Side-chain swaps in a nanobody against an ArsR/SmtB transcription factor

The target is an ArsR/SmtB family transcription factor from Bacteroidota: MESIAAVLALAGNEVRLKMLFLLLDQQQLCVCDLADVLQMNVSAISQHLRKLKDGGVVQARKVGQTVFYTLTPALRPLVEPLLASVSIPLTASVS

The starting nanobody, numbered sequentially along its chain, is: EVQLVESGGGVVQPGGSLRLSCVASRITSFDYSTAWYRQTPGNQRDWLATIFRRGRTAYADSVKGRFTVSRDNAKNTVYLQMNSLRPEDTALYYCRDGAEDYWGQGTLVTVSS

Computed backbone of the complex, before any changes:
């Protein structure tokens, strides 16, 4: 990435916006957690993660057999203020 | 290798309460998320609740307001407090660490009058 316009284009999808919120809030998440909370199948979640990763917005890290995703650290100052000003409804209750 | 052991299941009347326990074999297993699932015969496992590393929780709509997930790091234990139990909650209950792809035997909860 990582122009601001490219980041905003990737975040301009409801699913990916929810994913970014969860990644900011929880710092790292696996595909299974995202699938559970967003009530989507793993394949659909993986496709969105691939777009975010290809765009440099998230990074993948393998721990044991599980791949975890985190927000790219250099983009946190851009993404955090954007998401802090909105309330993002999720499929599952998050508290 | 992390191993999670479920316990606390039993027989209870409708409207009753149970607390399930998920005990980790290693303290670092809770560096990630822990999730609860249940399974009835002939069906896939249903996700119920997740507690994340930072303590935020998430719930499926079917159990929201009745079930509470919590964690005691000193005991390497995650709990599922189940209140207002219904016959539909009868199932085998499992916990899972977000970093592991392992399922134990589960703990059976039976809700019947």
């Amino acid at each position: 990435m990582e122009s601001i316009a490219a980041v905003l284009a990737l975040a301009g999808n409801e699913v990916r916006l929810k994913m970014l919120f969860l990644l900011l809030d929880q710092q790292q998440l696996c595909v299974c957690d995202l699938a559970d909370v967003l009530q989507m199948n793993v394949s659909a979640i993986s496709q969105h993660l691939r777009k975010l990763k290809d765009g440099g917005v998230v990074q993948a890290r393998k721990v044991g057999q599980t791949v975890f995703y985190t927000l790219t650290p250099a983009l946190r100052p851009l993404v955090e203020p954007l998401l802090a000003s909105v309330s993002i409804p999720l499929t599952a209750s998050v508290s | 290798e992390v191993q999670l052991v479920e316990s606390g299941g039993g027989v209870v009347q409708p409207g009753g309460s149970l607390r399930l326990s998920c005990v980790a074999s290693r303290i670092t297993s809770f560096d990630y998320s822990t999730a609860w699932y249940r399974q009835t015969p002939g069906n896939q496992r249903d996700w119920l609740a997740t507690i994340f590393r930072r303590g935020r929780t998430a719930y499926a709509d079917s159990v929201k307001g009745r079930f509470t997930v919590s964690r005691d790091n000193a005991k390497n234990t995650v709990y599922l407090q189940m209140n207002s139990l219904r016959p539909e909650d009868t199932a085998l209950y499992y916990c899972r660490d977000g970093a592991e792809d392992y399922w134990g035997q589960g703990t059976l909860v039976t809700v019947s009058s």

All structures here are predicted, and every binding outcome is computed from them rather than measured.

The first round makes the swap R54D in CDR2, where the binder's Arg54 hydrogen-bonds to the backbone of target Asp25. The predicted consequence is stronger binding, and the variant becomes the working design. Asp54 only grazes target Gln26. Elsewhere, binder Arg96 gains a salt bridge to target Asp36, while binder Arg56 stops packing against target Asp25. The benefit may therefore be indirect, with a shorter side chain letting the interface settle differently.

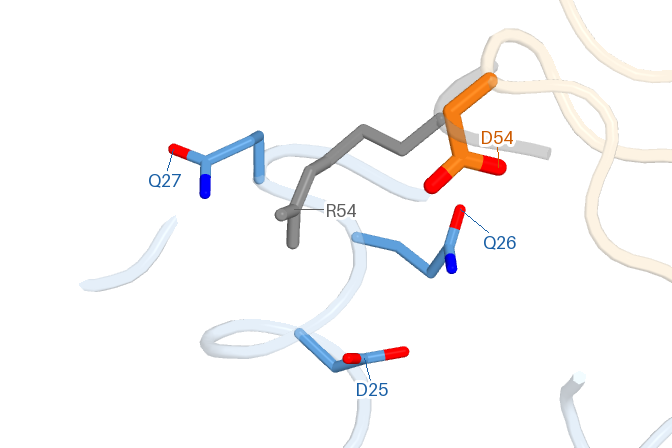
R54D is shown beside target Asp25, Gln26 and Gln27, with the old side chain gray, the new one orange and the target's residues blue. These views use one predicted model apiece and draw its polar contacts as dashes; the description keeps to bonds found in a majority of the models.

Next comes R96L in CDR3, replacing the arginine that forms salt bridges with Asp33 and Asp36 on a target helix. The result is predicted to be a far looser binder than the working design and is dropped. No binding mode can be assigned with confidence, probably because leucine cannot pair with this acidic patch.

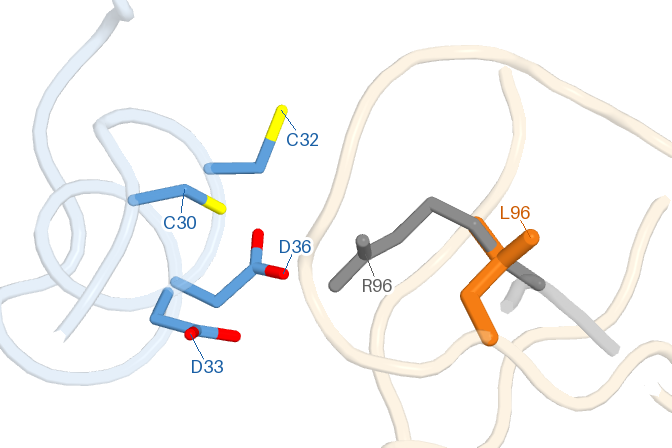
R96L is shown with target Cys30, Cys32, Asp33 and Asp36.

D101N removes the charge from a CDR3 aspartate that just brushes target Thr66. With this swap, the modelled association seems to hold, and the working design keeps Asp101. Asparagine makes the same faint contact, suggesting that the charge matters little here.

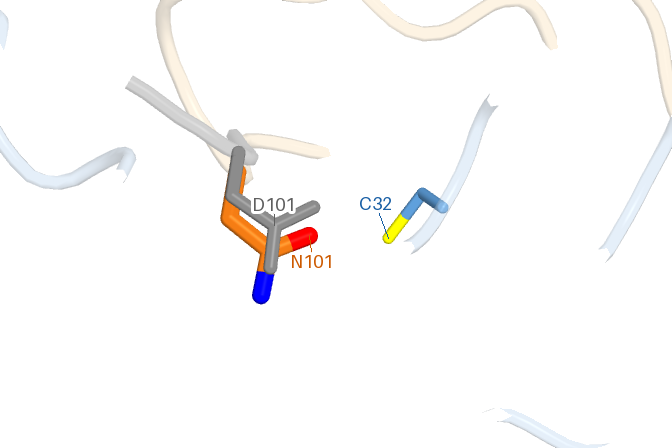
D101N is shown with target Cys32.

A99H+E100G+D101L changes a stretch of CDR3. The Ala99 backbone hydrogen-bonds to target Thr66, Glu100 skims target Gly64, Gln65 and Thr66, and Asp101 grazes that same threonine. The computed consequence is roughly preserved binding, and the swaps are not adopted. His99 hydrogen-bonds to and packs against target Thr66, Gly100 brushes target Cys32, and Leu101 rests on target Gln65. Binder Tyr32 loses its packing with target Val63, so gains and losses may cancel.

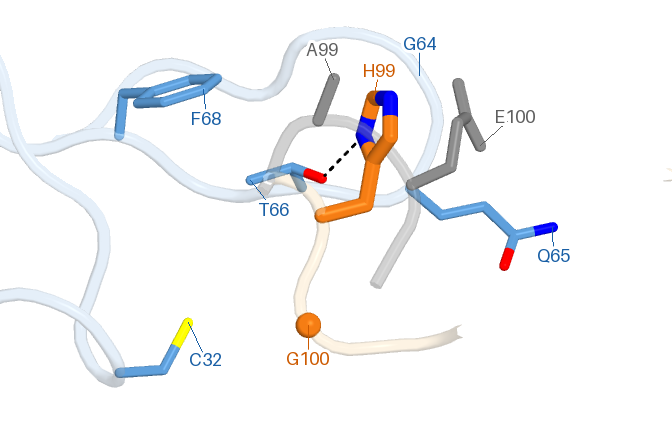
A99H+E100G is shown with target Cys32, Gly64, Gln65, Thr66 and Phe68.

In Y32I+R96M+A99V, the binder gives up a CDR1 tyrosine lying against target Val63 and Phe68, the arginine paired with target Asp33 and Asp36, and the alanine whose backbone bonds to target Thr66. This variant is expected to bind far more loosely than the working design and is set aside. Its placement is uncertain. The lost charge at position 96 could suffice as an explanation, although the other swaps may contribute.

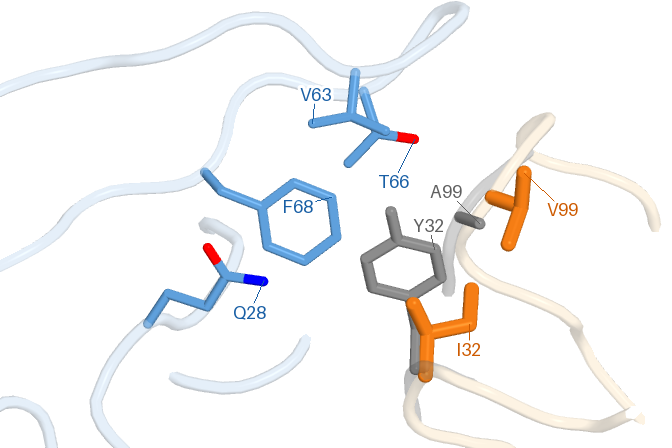
Y32I+A99V is overlaid on the working design's pose near target Gln28, Val63, Thr66 and Phe68.

R56L+A58V+Y59F falls in CDR2, where Arg56 forms a salt bridge with target Asp25, Ala58 lightly touches target Val37, and Tyr59 has no consistent partner. With these swaps, the predicted association seems to deteriorate, so none is kept. Val58 packs against target Val37, but Leu56 only skims target Asp25, Gln26 and Val94, and Phe59 grazes target Thr91 and Ser93. Framework Tyr37 also stops packing against target Asp36. The new nonpolar contact plausibly fails to repay the lost salt bridge.

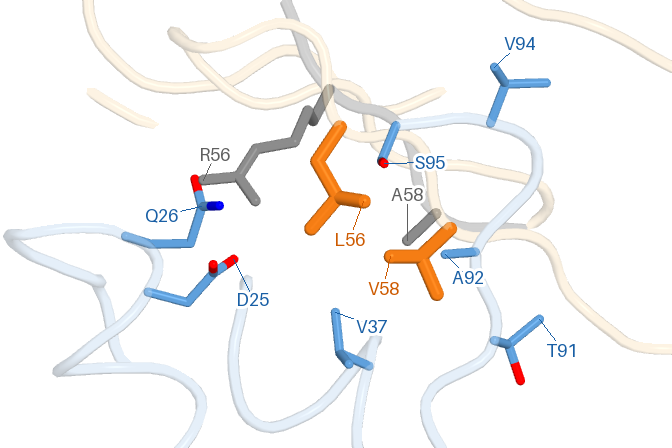
R56L+A58V is shown among target residues including Asp25, Gln26, Val37 and Val94.

S33H+A58N+A99S reaches all three binder loops. Ser33 hydrogen-bonds to target Asp33, Ala58 brushes target Val37, and the Ala99 backbone bonds to target Thr66. The modelled consequence is greatly weakened binding, and the working design stands. No dependable arrangement of the complex emerges. Histidine may be too bulky for the serine's place, but its effect is not isolated.

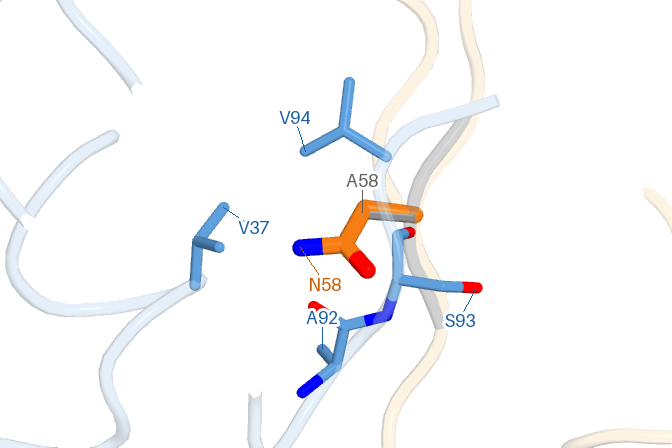
A58N is overlaid on the working design's pose near target Val37, Ala92, Ser93 and Val94.

The next round evaluates S33R+R56Q+A99L, replacing residues that engage target Asp33, Asp25 and Thr66, respectively. The resulting nanobody is predicted to be a much looser binder and is discarded. Its contacts cannot be read reliably. An arginine near an acidic helix might look attractive, but crowding at binder position 33, or the loss of the Arg56 charge, could outweigh any attraction.

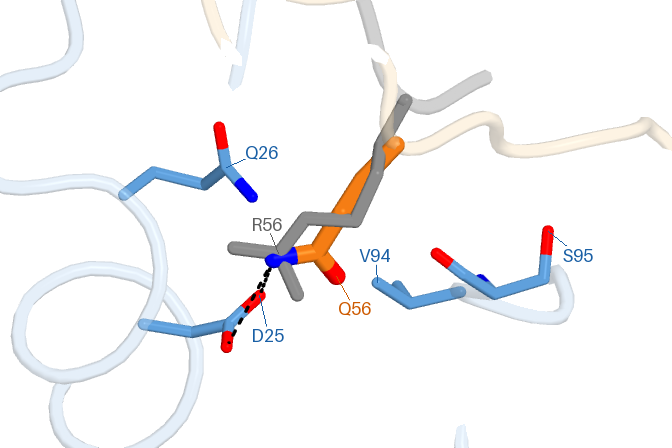
R56Q is shown with target Asp25, Gln26, Val94 and Ser95.

F52L+D54N+R56I returns to CDR2. Phe52 lies against target Gln26, Leu29 and Asp33, Asp54 grazes target Gln26, and Arg56 pairs with target Asp25. With this combination, the computed association seems to deteriorate sharply, and it is not carried forward. The binder finds no convincing position, perhaps because it loses an aromatic surface and a salt bridge together.

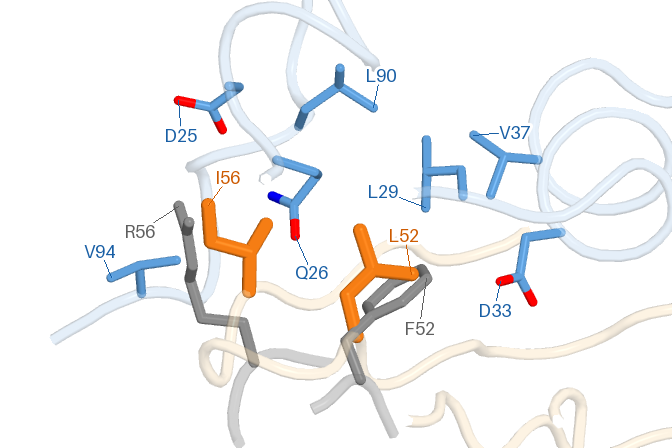
F52L+R56I is shown among target residues including Asp25, Gln26, Leu29 and Asp33.

F52K changes only the phenylalanine that covers target Gln26, Leu29 and Asp33. The predicted consequence is much weaker binding, so Phe52 stays. The variant has no well-defined placement. Despite the acidic residues nearby, this spot appears to prefer a broad, flat ring to a flexible cation, a reading that also fits the leucine variant.

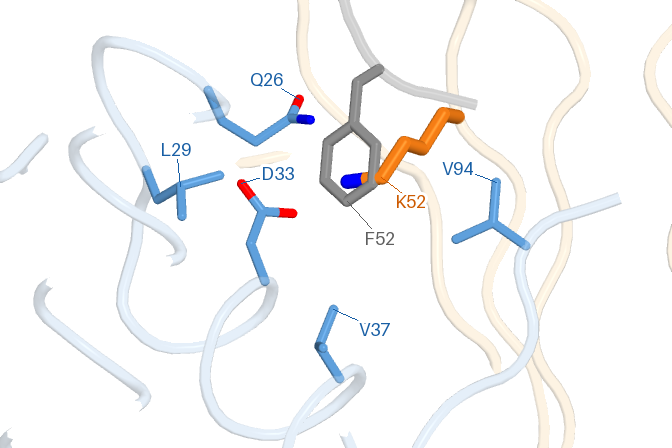
F52K is shown with target Gln26, Leu29, Asp33, Val37 and Val94.

R56Y+T57S+G98F replaces the binder's partner for target Asp25, along with Thr57, which brushes target Ser93, and Gly98, which skims target Thr66 and Phe68. The product is modelled as a far looser binder than the working design and is rejected. Its binding geometry is unresolved. Both the missing salt bridge and a large ring in a glycine's place are possible causes.

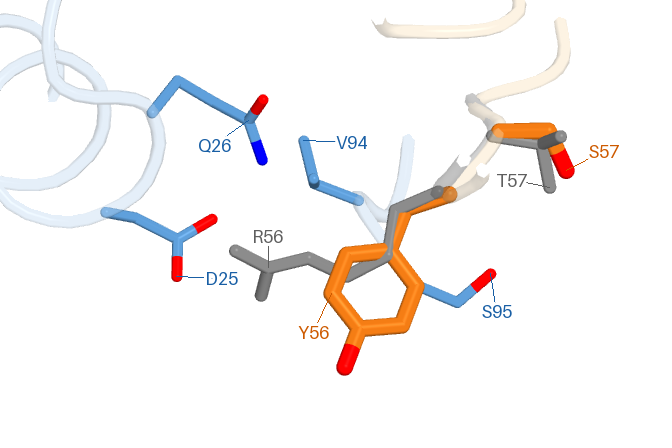
R56Y+T57S is overlaid on the working design's pose near target Asp25, Gln26, Val94 and Ser95.

T57A+A58S+R96Y alters residues in light contact with target Ser93 and Val37, together with the arginine bridging target Asp33 and Asp36. With these swaps, the predicted association seems to worsen greatly, leaving the working design unchanged. No trustworthy pose results, again consistent with a need for positive charge at binder position 96.

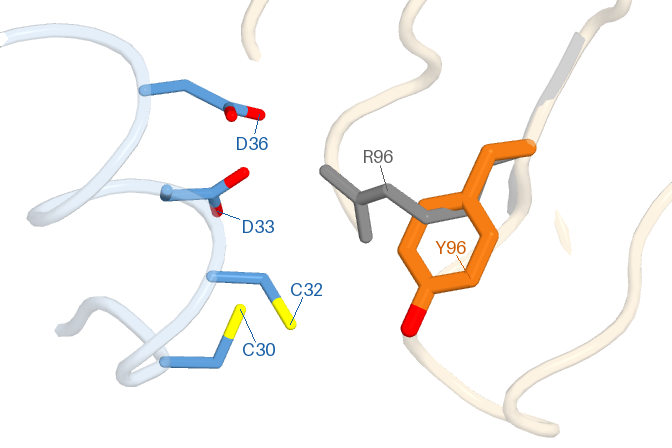
R96Y is overlaid on the working design's pose near target Cys30, Cys32, Asp33 and Asp36.

D54N+A99R+E100G spans CDR2 and CDR3. Asp54 grazes target Gln26, the Ala99 backbone bonds to target Thr66, and Glu100 skims target Gly64 through Thr66. The computed consequence is strengthened binding, and all three swaps enter the working design. Asn54 hydrogen-bonds to target Gln26 and the backbone of target Asp25. Arg99 retains the backbone bond to target Thr66, which Gly100 brushes, while binder Tyr32 no longer packs against target Val63. Unlike aspartate, asparagine has a side chain that donates hydrogen bonds, and the reduced negative charge may suit this acidic site. No single swap can be credited, however.

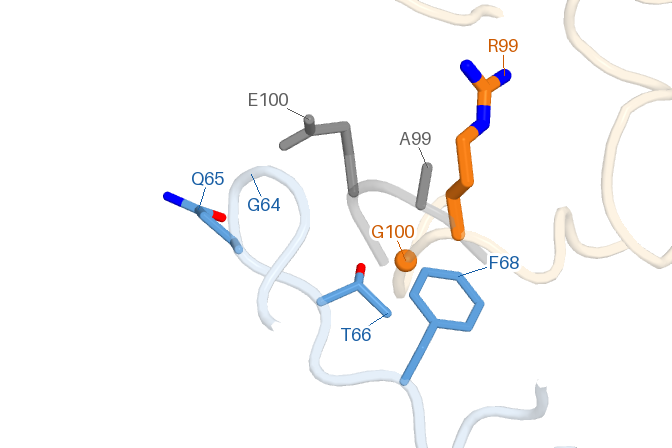
A99R+E100G is shown with target Gly64, Gln65, Thr66 and Phe68.

G55A+T57V+D101L follows. In the updated binder, Gly55 lightly touches target Thr91 and Ser93, Thr57 bonds to the backbone of target Thr91 through both its backbone and its hydroxyl, and Asp101 has no stable contact. With these swaps, the modelled association seems to improve, and all are carried forward. The Ala55 backbone now hydrogen-bonds to target Ser93. Val57 keeps the backbone pairing with target Thr91 and packs against target Ser93, while Leu101 rests on target Gln65. Small nonpolar residues may help CDR2 lie along this target loop, though the shares of the three swaps are unknown.

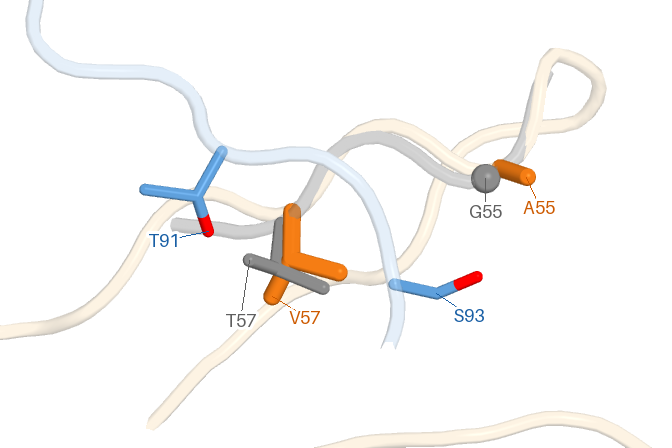
G55A+T57V is shown with target Thr91 and Ser93.

Y32F+I51R+G100H acts on binder Tyr32, which packs against target Phe68, and on Ile51 and Gly100, which graze target Ser93 and Cys32, respectively. The predicted consequence is severely weakened binding, and the swaps are dropped. The nanobody sits in a different pose, with Phe32 just reaching target Gln39 and neither Arg51 nor His100 holding a contact. Added bulk may disturb the loops, but the contacts do not identify the cause.

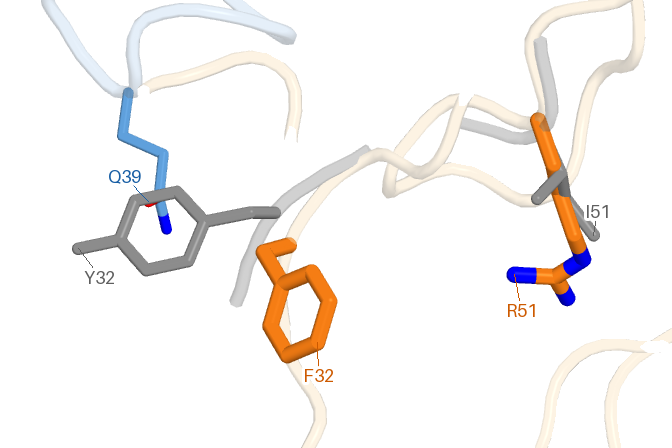
Y32F+I51R is shown near target Gln39, with the working design overlaid on the variant's pose.

R96Y is now evaluated alone, at an arginine that packs against target Cys32 as well as pairing with target Asp33 and Asp36. The variant is expected to be a far looser binder, so Arg96 is retained. The pose shifts and Tyr96 merely brushes target Phe21, while binder Arg56 and Arg99 lose their packing against target Asp25 and Thr66, respectively. Arg96 thus appears to position the wider interface.

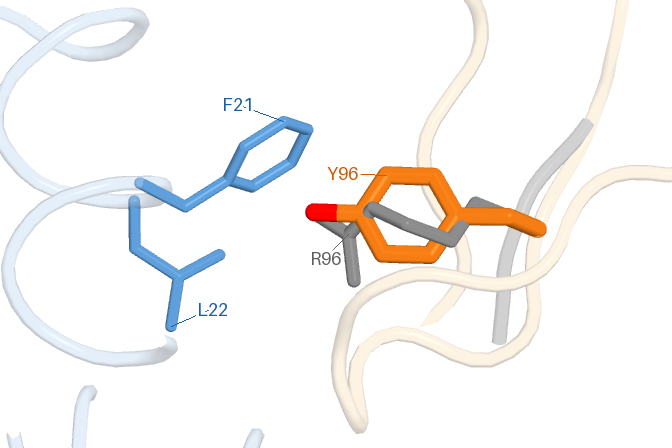
R96Y is shown near target Phe21 and Leu22, with the working design overlaid on the variant's pose.

N54Y replaces the asparagine bonded to target Gln26 and the backbone of target Asp25. With this swap, the computed association seems to deteriorate, and Asn54 stays. Tyr54 instead hydrogen-bonds to and packs against target Gln27, and binder Arg56 loses its packing with target Asp25. Since aspartate also outranks arginine here, the position seems to suit a short polar side chain.

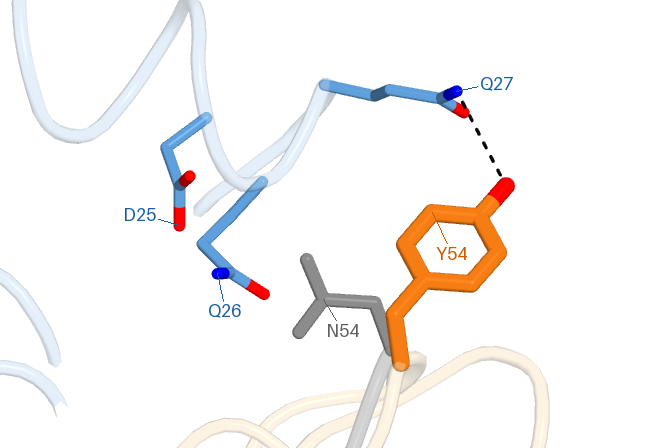
N54Y is shown with target Asp25, Gln26 and Gln27.

The best design overall carries R54N+G55A+T57V+A99R+E100G+D101L. It is predicted to bind far better than the starting nanobody, although its interface is modelled with only moderate confidence.

Its sequence is: EVQLVESGGGVVQPGGSLRLSCVASRITSFDYSTAWYRQTPGNQRDWLATIFRNARVAYADSVKGRFTVSRDNAKNTVYLQMNSLRPEDTALYYCRDGRGLYWGQGTLVTVSS

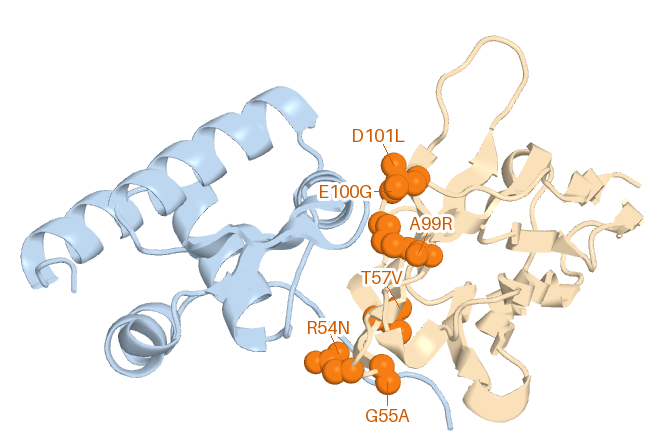
The whole final complex is shown with the target pale blue, the binder pale orange and the side chains that differ from the start as orange spheres.

The predictions favor a binder that meets the target's acidic helical surface with well-placed charges and aromatic rings. Single swaps give the clearest support to arginine at binder position 96, facing target Asp33 and Asp36, and to phenylalanine at 52, covering target Gln26, Leu29, Asp33 and Val37. Combined swaps also suggest keeping arginine at 56 for target Asp25 and a small hydrogen-bonding serine at 33 for target Asp33. Framework Tyr37 and Trp47 both pack against target Asp36 but are never varied.

Around this core, the predictions favor a short polar residue at binder position 54, and small nonpolar residues at 55 and 57 whose backbones pair with target Ser93 and Thr91. Binder Tyr32, Arg99 and Leu101 cover the target patch of Gln65, Thr66 and Phe68, with positions 99 to 101 appearing comparatively tolerant. The predictions argue against neutralizing position 96 or 56, removing the ring at 52 and placing a bulky residue at 54, and, less certainly, against enlarging position 33, 51 or 98.